# A nanobody against the helical face of RelE

A phenylalanine projects from a helix of the addiction module toxin RelE from Fusobacterium, an aromatic ring among glutamates and lysines. The binder directed at this site is a nanobody (VHH) of 119 residues. All structures and binding effects described here come from computation rather than measurement.

Target sequence: MEIRYKNKRIRDICENEKKAIKKYNKIIAEKLIFSIEFLKNSKSLKDVADYNNFRLHELKYERKGQFAIDLGKTTGYRLIIEPVTVNKENEIISYESINIVEIMEVSNHYE

Starting nanobody: QLQLVESGGGLVQPGGSLRLSCEASGFTVSVNIMYWYRQAPGKQRELVAFIDKDGLAFYADSVKGRFTISRDNAKNTVYLQMNSLRPEDTAIYYCVTLILSDSDASRYWGKGTPVTVSS

Here is the predicted structure of the unmutated complex.
């Protein structure tokens, strides 16, 4: 799956393992590294949805269309991603049709 | 001092099976992410499978349902059971680990074990 990044800061954290360890800790960095490798090697968002430990789910309200991936069961951290679609209305037809995602942020709180 | 030694590769007919082994020393396989990669002649290295610390496995689409990654913690060894082998599975297979510390991350590669699937 193709990975895009919202900005340079999130790209550096996701693509540089030492920066991820420094920003968070070893536990969060490991989960982030695993998640990025999983996304890169997945065919589509369907593979992510089928991986139960991620607990992939769509966010609501002003974040509708974005999804969260758990970065470990007990860490409270999530990876926020957004499908890249060519549809003007950002309609998601199926997870199998989603093969490009943008990494928005790593977050440790929900609103 | 950290080493990964792959074994179990060889020549096999299409439809056959092989079990690759990766014996680790200098670290513990059960607490690290363990990977199998492969590289066919003239192609880029590709991920085949990996297993996380919790024992959950990922498989590349091309090997799903045919390959199984597993661990034997008593032997500090990771396996790749390869069933229903096809000519396109011909490659050198590498065992890989990611070792994390509080300040650093490093990937360690074995030397590889060749697999040839041919009539």
């Amino acid at each position: 799956m193709e990975i895009r990044y919202k900005n340079k800061r999130i790209r550096d954290i996701c693509e540089n393992e030492k920066k991820a360890i420094k920003k968070y800790n070893k536990i969060i960095a490991e989960k982030l590294i695993f998640s990025i490798e999983f996304l890169k090697n997945s065919k589509s968002l369907k593979d992510v949805a089928d991986y139960n430990n991620f607990r992939l789910h769509e966010l609501k309200y002003e974040r509708k269309g974005q999804f969260a991936i758990d970065l470990g069961k007990t860490t409270g951290y999530r990876l926020i991603i957004e499908p890249v679609t060519v549809n003007k209305e950002n309609e998601i037809i199926s997870y199998e049709s989603i093969n490009i995602v943008e990494i928005m942020e790593v977050s440790n709180h929900y609103e | 001092q950290l080493q990964l030694v792959e074994s179990g590769g060889g020549l096999v007919q299409p439809g056959g099976s092989l079990r690759l082994s990766c014996e680790a020393s200098g670290f513990t396989v059960s607490v690290n992410i363990m990977y199998w990669y492969r590289q066919a002649p003239g192609k880029q290295r590709e991920l085949v499978a990996f297993i996380d610390k919790d024992g959950l496995a990922f498989y590349a689409d091309s090997v799903k349902g045919r390959f199984t990654i597993s661990r034997d913690n008593a032997k500090n060894t990771v396996y790749l059971q390869m069933n229903s082998l096809r000519p396109e599975d011909t490659a050198i297979y590498y065992c890989v680990t990611l070792i994390l510390s509080d300040s650093d991350a490093s990937r360690y590669w074995g030397k590889g074990t060749p697999v040839t699937v041919s009539s």

Numbering is sequential along each chain and follows no antibody scheme. The phenylalanine is target F34, initially covered by binder I33, F50 and D52. Each design carries one mutation of the best design so far and is compared with it.

1. R107N, in CDR3, comes out far behind in the prediction. The arginine forms salt bridges with target E17 and E37, while the asparagine variant cannot be placed on the target with confidence. A short, neutral amide probably lacks both the reach and the charge to join these glutamates. R107 stays.

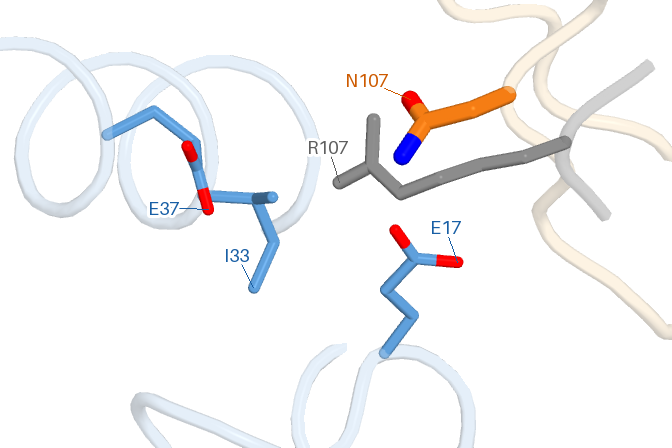
R107N with target E17, I33 and E37, showing the old side chain in gray, the new one in orange and target residues in blue. The close-ups each come from a single predicted structure, whose polar contacts are dashed; a bond that most other predictions lack is treated as absent in the text.

2. The predicted effect of D104I, also in CDR3, is strongly negative. The aspartate lies against target K18 and pairs with its charge. Isoleucine could touch the lysine's carbon chain but cannot form a salt bridge, which may explain the result, although no reliable pose emerges to show it. D104 is retained.

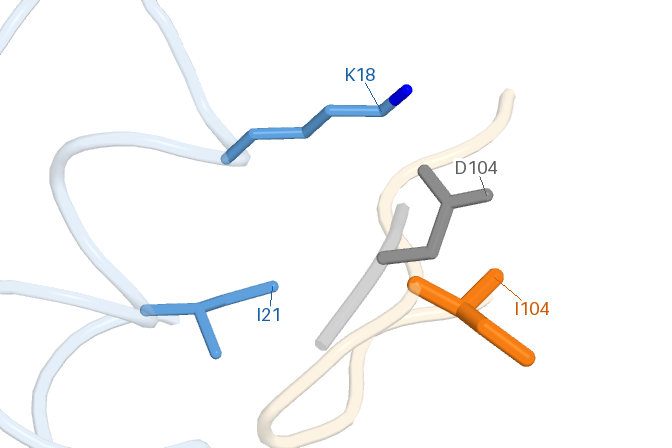
D104I near target K18 and I21, with the variant laid onto the earlier design's pose.

3. With L98V in CDR3, the design is far inferior by the score. The leucine rests on target I33, and the valine variant has no dependable binding geometry. Since both side chains are hydrophobic, shape is the likelier issue: valine is shorter and branches closer to the backbone. The leucine is kept.

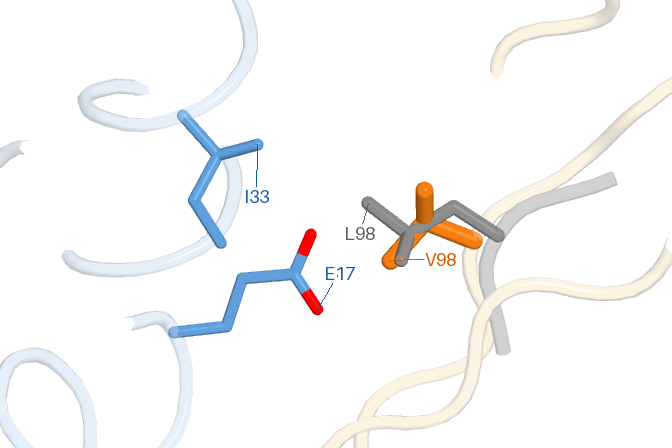
L98V with target E17 and I33.

4. L100D, in the same loop, falls far behind in the prediction. The leucine packs against target K26 and E30, whose carbon chains offer nonpolar surface despite their charged tips. The variant's placement is uncertain, but aspartate would plausibly give up this packing and bring a negative charge near E30. The starting design remains the best so far.

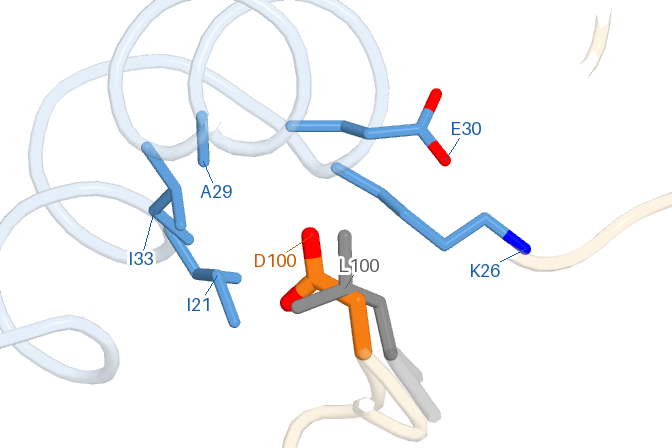
L100D near target I21, K26, A29, E30 and I33, with the variant laid onto the earlier design's pose.

5. With K53S in CDR2, the modelled interface improves. The lysine's packing and salt bridge with target E30 give way to hydrogen bonds to the same glutamate, including one through the backbone. Binder A57 also gains a backbone hydrogen bond to target Y51, and binder L98 reaches target E17. Close hydrogen bonding seems to suit this spot better than a flexible ion pair. S53 is carried forward.

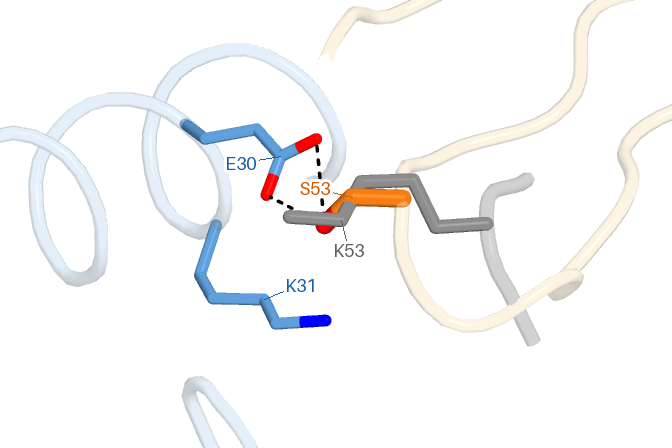
K53S with target E30 and K31.

6. L56G, also in CDR2, comes out ahead in the prediction. Leucine lies against target Y51 and N53, whereas glycine only grazes them and F34. Binder S53 gains a hydrogen bond to target K31, but the A57 and L98 contacts just acquired disappear. The contacts do not readily explain the gain; glycine may let the loop relax. G56 is adopted.

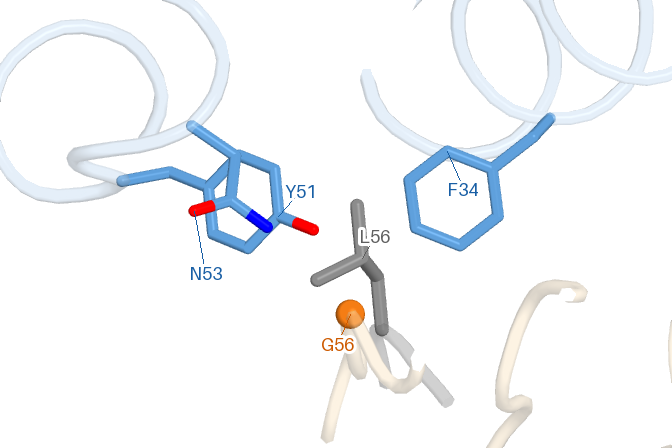
L56G with target F34, Y51 and N53.

7. At the same position, G56E has a large negative predicted effect. Glutamate packs against target Y51 and N53 and hydrogen-bonds to both, while binder S53 loses its bond to target K31. The new bonds may not repay the cost of stripping water from a carboxylate, so added contact need not mean added benefit. Glycine stays.

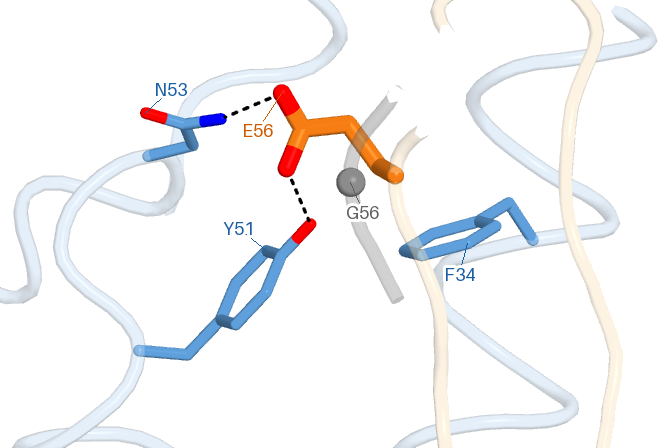
G56E with target F34, Y51 and N53.

8. With I33Y in CDR1, the modelled interface deteriorates sharply. The binder's isoleucine fits against target E30, I33 and F34; tyrosine keeps E30 and F34 but loses target I33. Binder D52 trades its salt bridge with target K31 for a hydrogen bond to Y51, and binder S53 loses its backbone bond to E30. The ring appears too bulky for its surroundings, and isoleucine is retained.

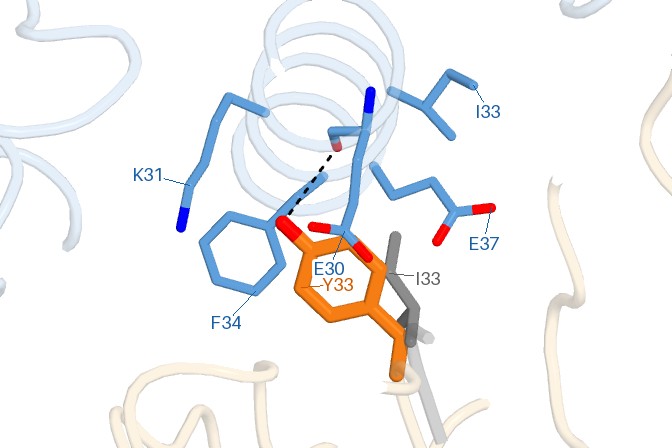
Binder mutation I33Y with target E30, K31, I33, F34 and E37.

9. D54Q, in CDR2, is about level by the score. The salt bridge with target K31 becomes a hydrogen bond and packing against the same lysine. Binder L98 regains target E17, while binder S53 and L100 lose contacts with target K31 and I21, respectively. A neutral polar partner seems sufficient here, but the best design so far keeps D54.

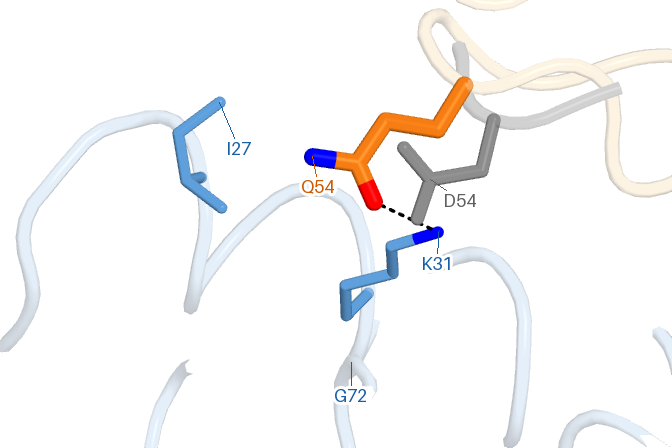
D54Q with target I27, K31 and G72.

10. The design with G56W, in CDR2, is superior by the score. Where glycine hardly meets the target, tryptophan spreads across F34, Y51, N53, F54, D70 and G72. Binder A57 recovers its backbone bond to target Y51 and binder L98 its contact with target E17, though the bond from binder S53 to target K31 is lost. The broad indole probably succeeds by covering a partly aromatic surface that leucine only begins to reach. W56 is carried forward.

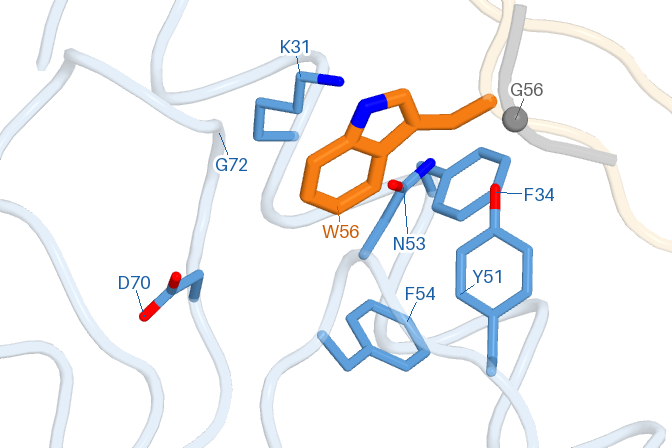
G56W with target K31, F34, Y51, N53, F54, D70 and G72.

11. Y35I, in CDR1, leaves the prediction essentially unchanged. Tyrosine leans on target E37 and hydrogen-bonds to it, whereas isoleucine makes no consistent contact. Binder I33 and L47 lose some packing, but binder F58 gains contact with target F34 and E37, which may compensate. Y35 stays, although its hydrogen bond looks dispensable.

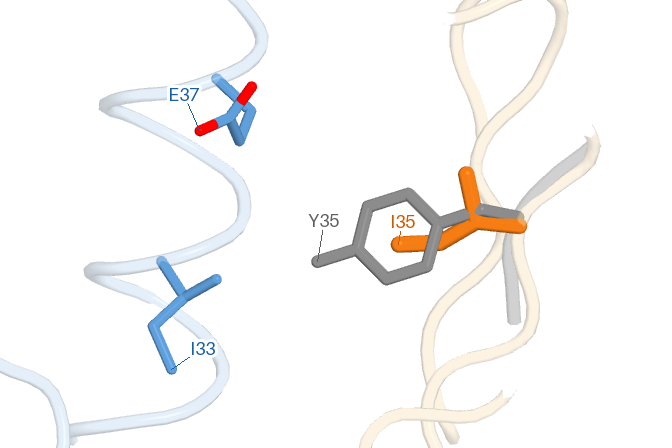
Y35I with target I33 and E37.

12. I33Y, now in the presence of W56, comes out far behind in the prediction. The pose shifts, and tyrosine again misses target I33, this time hydrogen-bonding to target K31. Binder D52 loses its salt bridge with K31, and binder F50 leaves target E37. New hydrogen bonds from binder Y37 and D52 apparently cannot offset the disturbed fit. The isoleucine is kept.

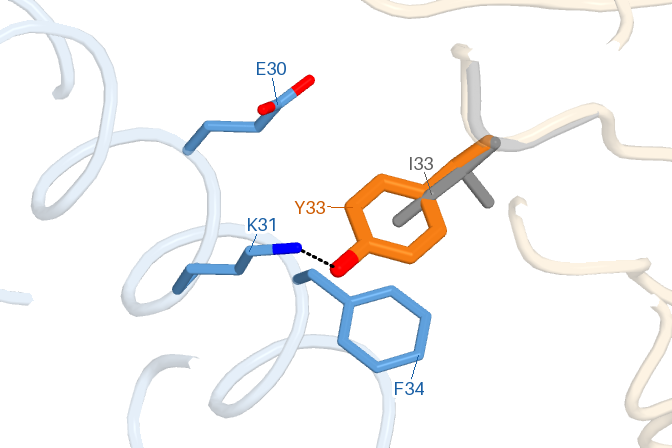
I33Y near target E30, K31 and F34, with the old binder laid onto the new pose.

13. For S53R in CDR2, the predicted effect is strongly negative. Arginine replaces serine's hydrogen bonds to target E30 with a salt bridge. Binder I33 loses touch with target I33, and binder L98 with target E17. As with lysine, a long basic side chain seems to fit less well than serine despite its complementary charge. S53 remains.

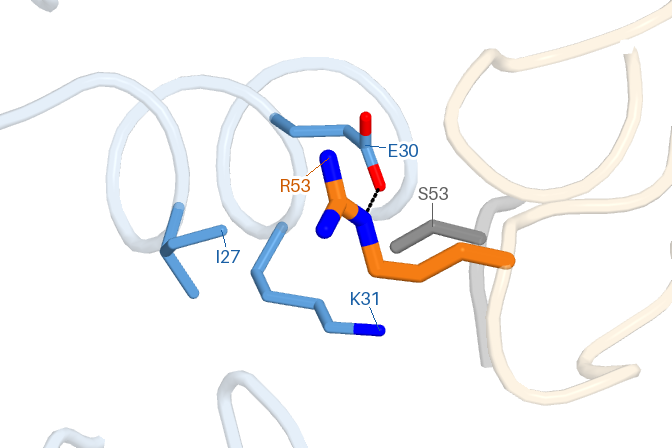
S53R with target I27, E30 and K31.

14. W56T, in the same loop, is far inferior by the score. Threonine contacts and hydrogen-bonds to target Y51 and N53 but leaves the rest of the tryptophan's patch, and binder A57 loses its backbone bond to Y51. Together with the glutamate result, this suggests that side-chain hydrogen bonds to these residues earn little here. W56 is retained.

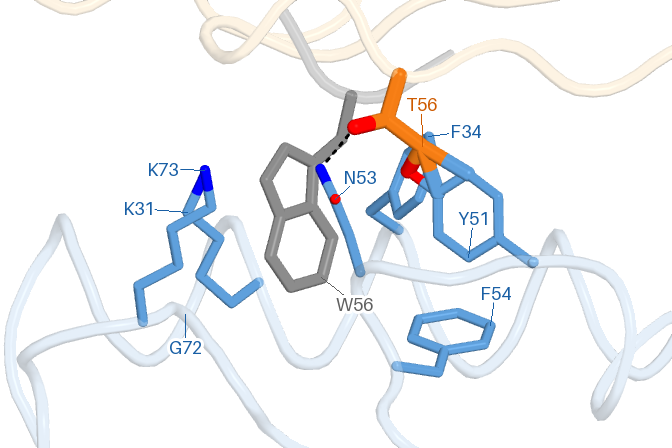
W56T with target K31, F34, Y51, N53, F54, G72 and K73.

15. With A105L in CDR3, the modelled interface deteriorates greatly. Alanine sits against target E17 and K18, whereas leucine meets target A29 and E30 in a shifted pose. CDR2 gains hydrogen bonds, but binder I33 loses packing and binder Y35 its bond to target E37. There is probably no room for leucine in the original arrangement. Alanine stays.

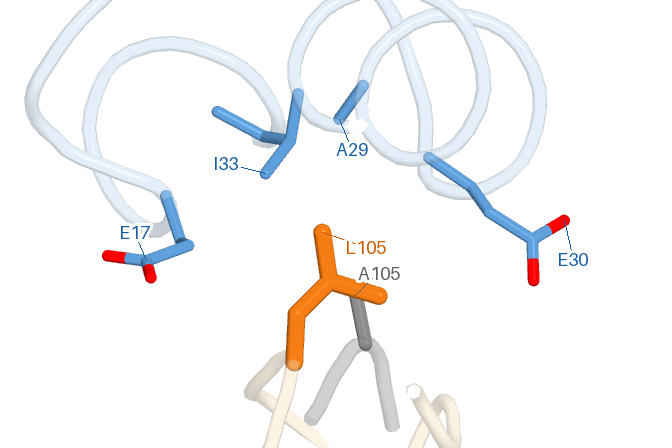
A105L near target E17, A29, E30 and I33, with the old binder laid onto the new pose.

16. S53T, in CDR2, ends up far behind in the prediction. Threonine has a hydroxyl like serine's, yet it loses the bonds to target E30 and finds no lasting contact instead. Binder I33 also parts from target I33. The extra methyl group may obstruct the close approach that serine allows. Serine is kept.

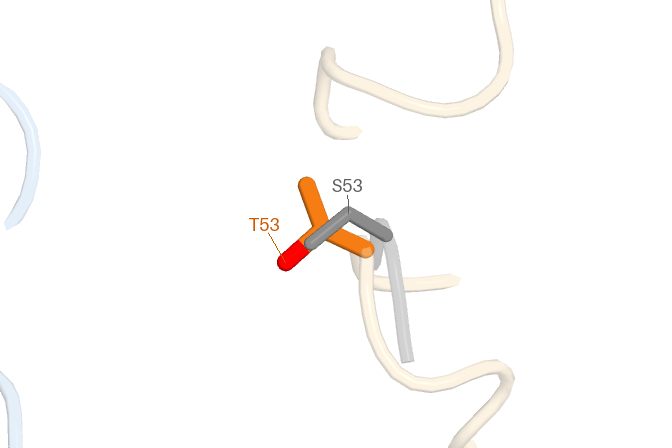
S53T with the old binder laid onto the new pose and no target residue close enough to be drawn.

17. The predicted effect of F50M, in CDR2, is roughly neutral. Methionine packs against target F34, E37 and F38 just as phenylalanine does, though binder I33 loses its contact with target I33. Hydrophobic bulk appears to matter more here than aromaticity. F50 is retained.

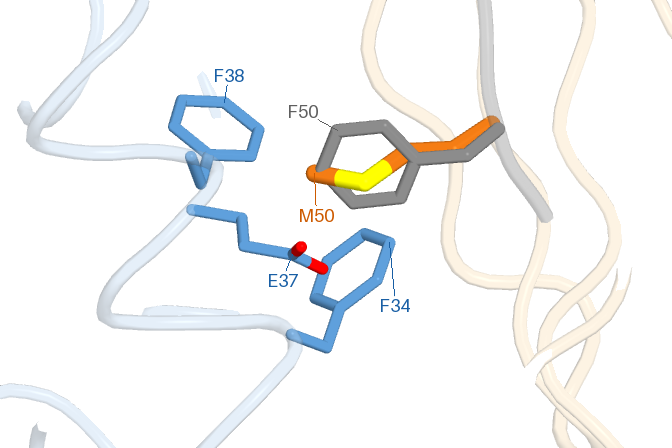
F50M with target F34, E37 and F38.

The best design overall is design 10, which differs from the start by K53S and L56W, the latter by way of glycine. It comes out far ahead of the start in the prediction, and its interface is modelled with confidence.

Final nanobody: QLQLVESGGGLVQPGGSLRLSCEASGFTVSVNIMYWYRQAPGKQRELVAFIDSDGWAFYADSVKGRFTISRDNAKNTVYLQMNSLRPEDTAIYYCVTLILSDSDASRYWGKGTPVTVSS

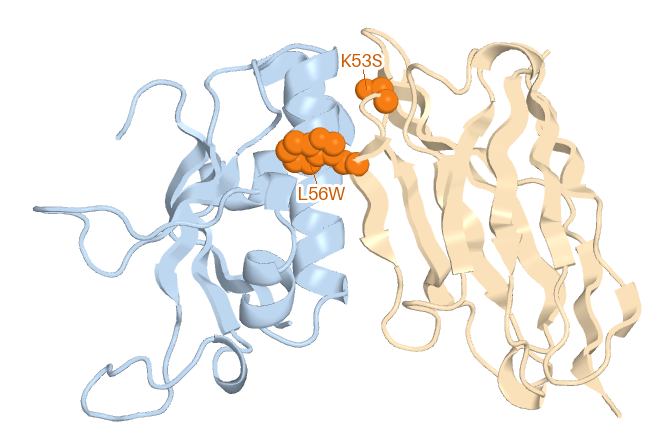
The whole final complex, with the target in pale blue, the binder in pale orange and the side chains changed from the start, S53 and W56, as orange spheres.

The predictions favor a binder that surrounds target F34 and its neighbours with well-fitted hydrophobic side chains. On the binder, this means isoleucine at 33, phenylalanine or methionine at 50, leucines at 98 and 100, and tryptophan at 56 to cover the patch around target Y51 and F54.

Around this core, they favor serine at binder position 53 for target E30, aspartate or glutamine at 54 for target K31, and arginine at 107 between target E17 and E37. Binder position 35 accepts tyrosine or isoleucine. Aspartate is preferred to isoleucine at 104, although its initial salt bridge is absent from the final model.

The changes to avoid in the binder, as modelled, are extra bulk at 33 or 105, long or branched residues at 53, glutamate or threonine at 56, and shorter or acidic replacements for the CDR3 leucines. On this surface, a new hydrogen bond or salt bridge is not expected to make up for a poor fit.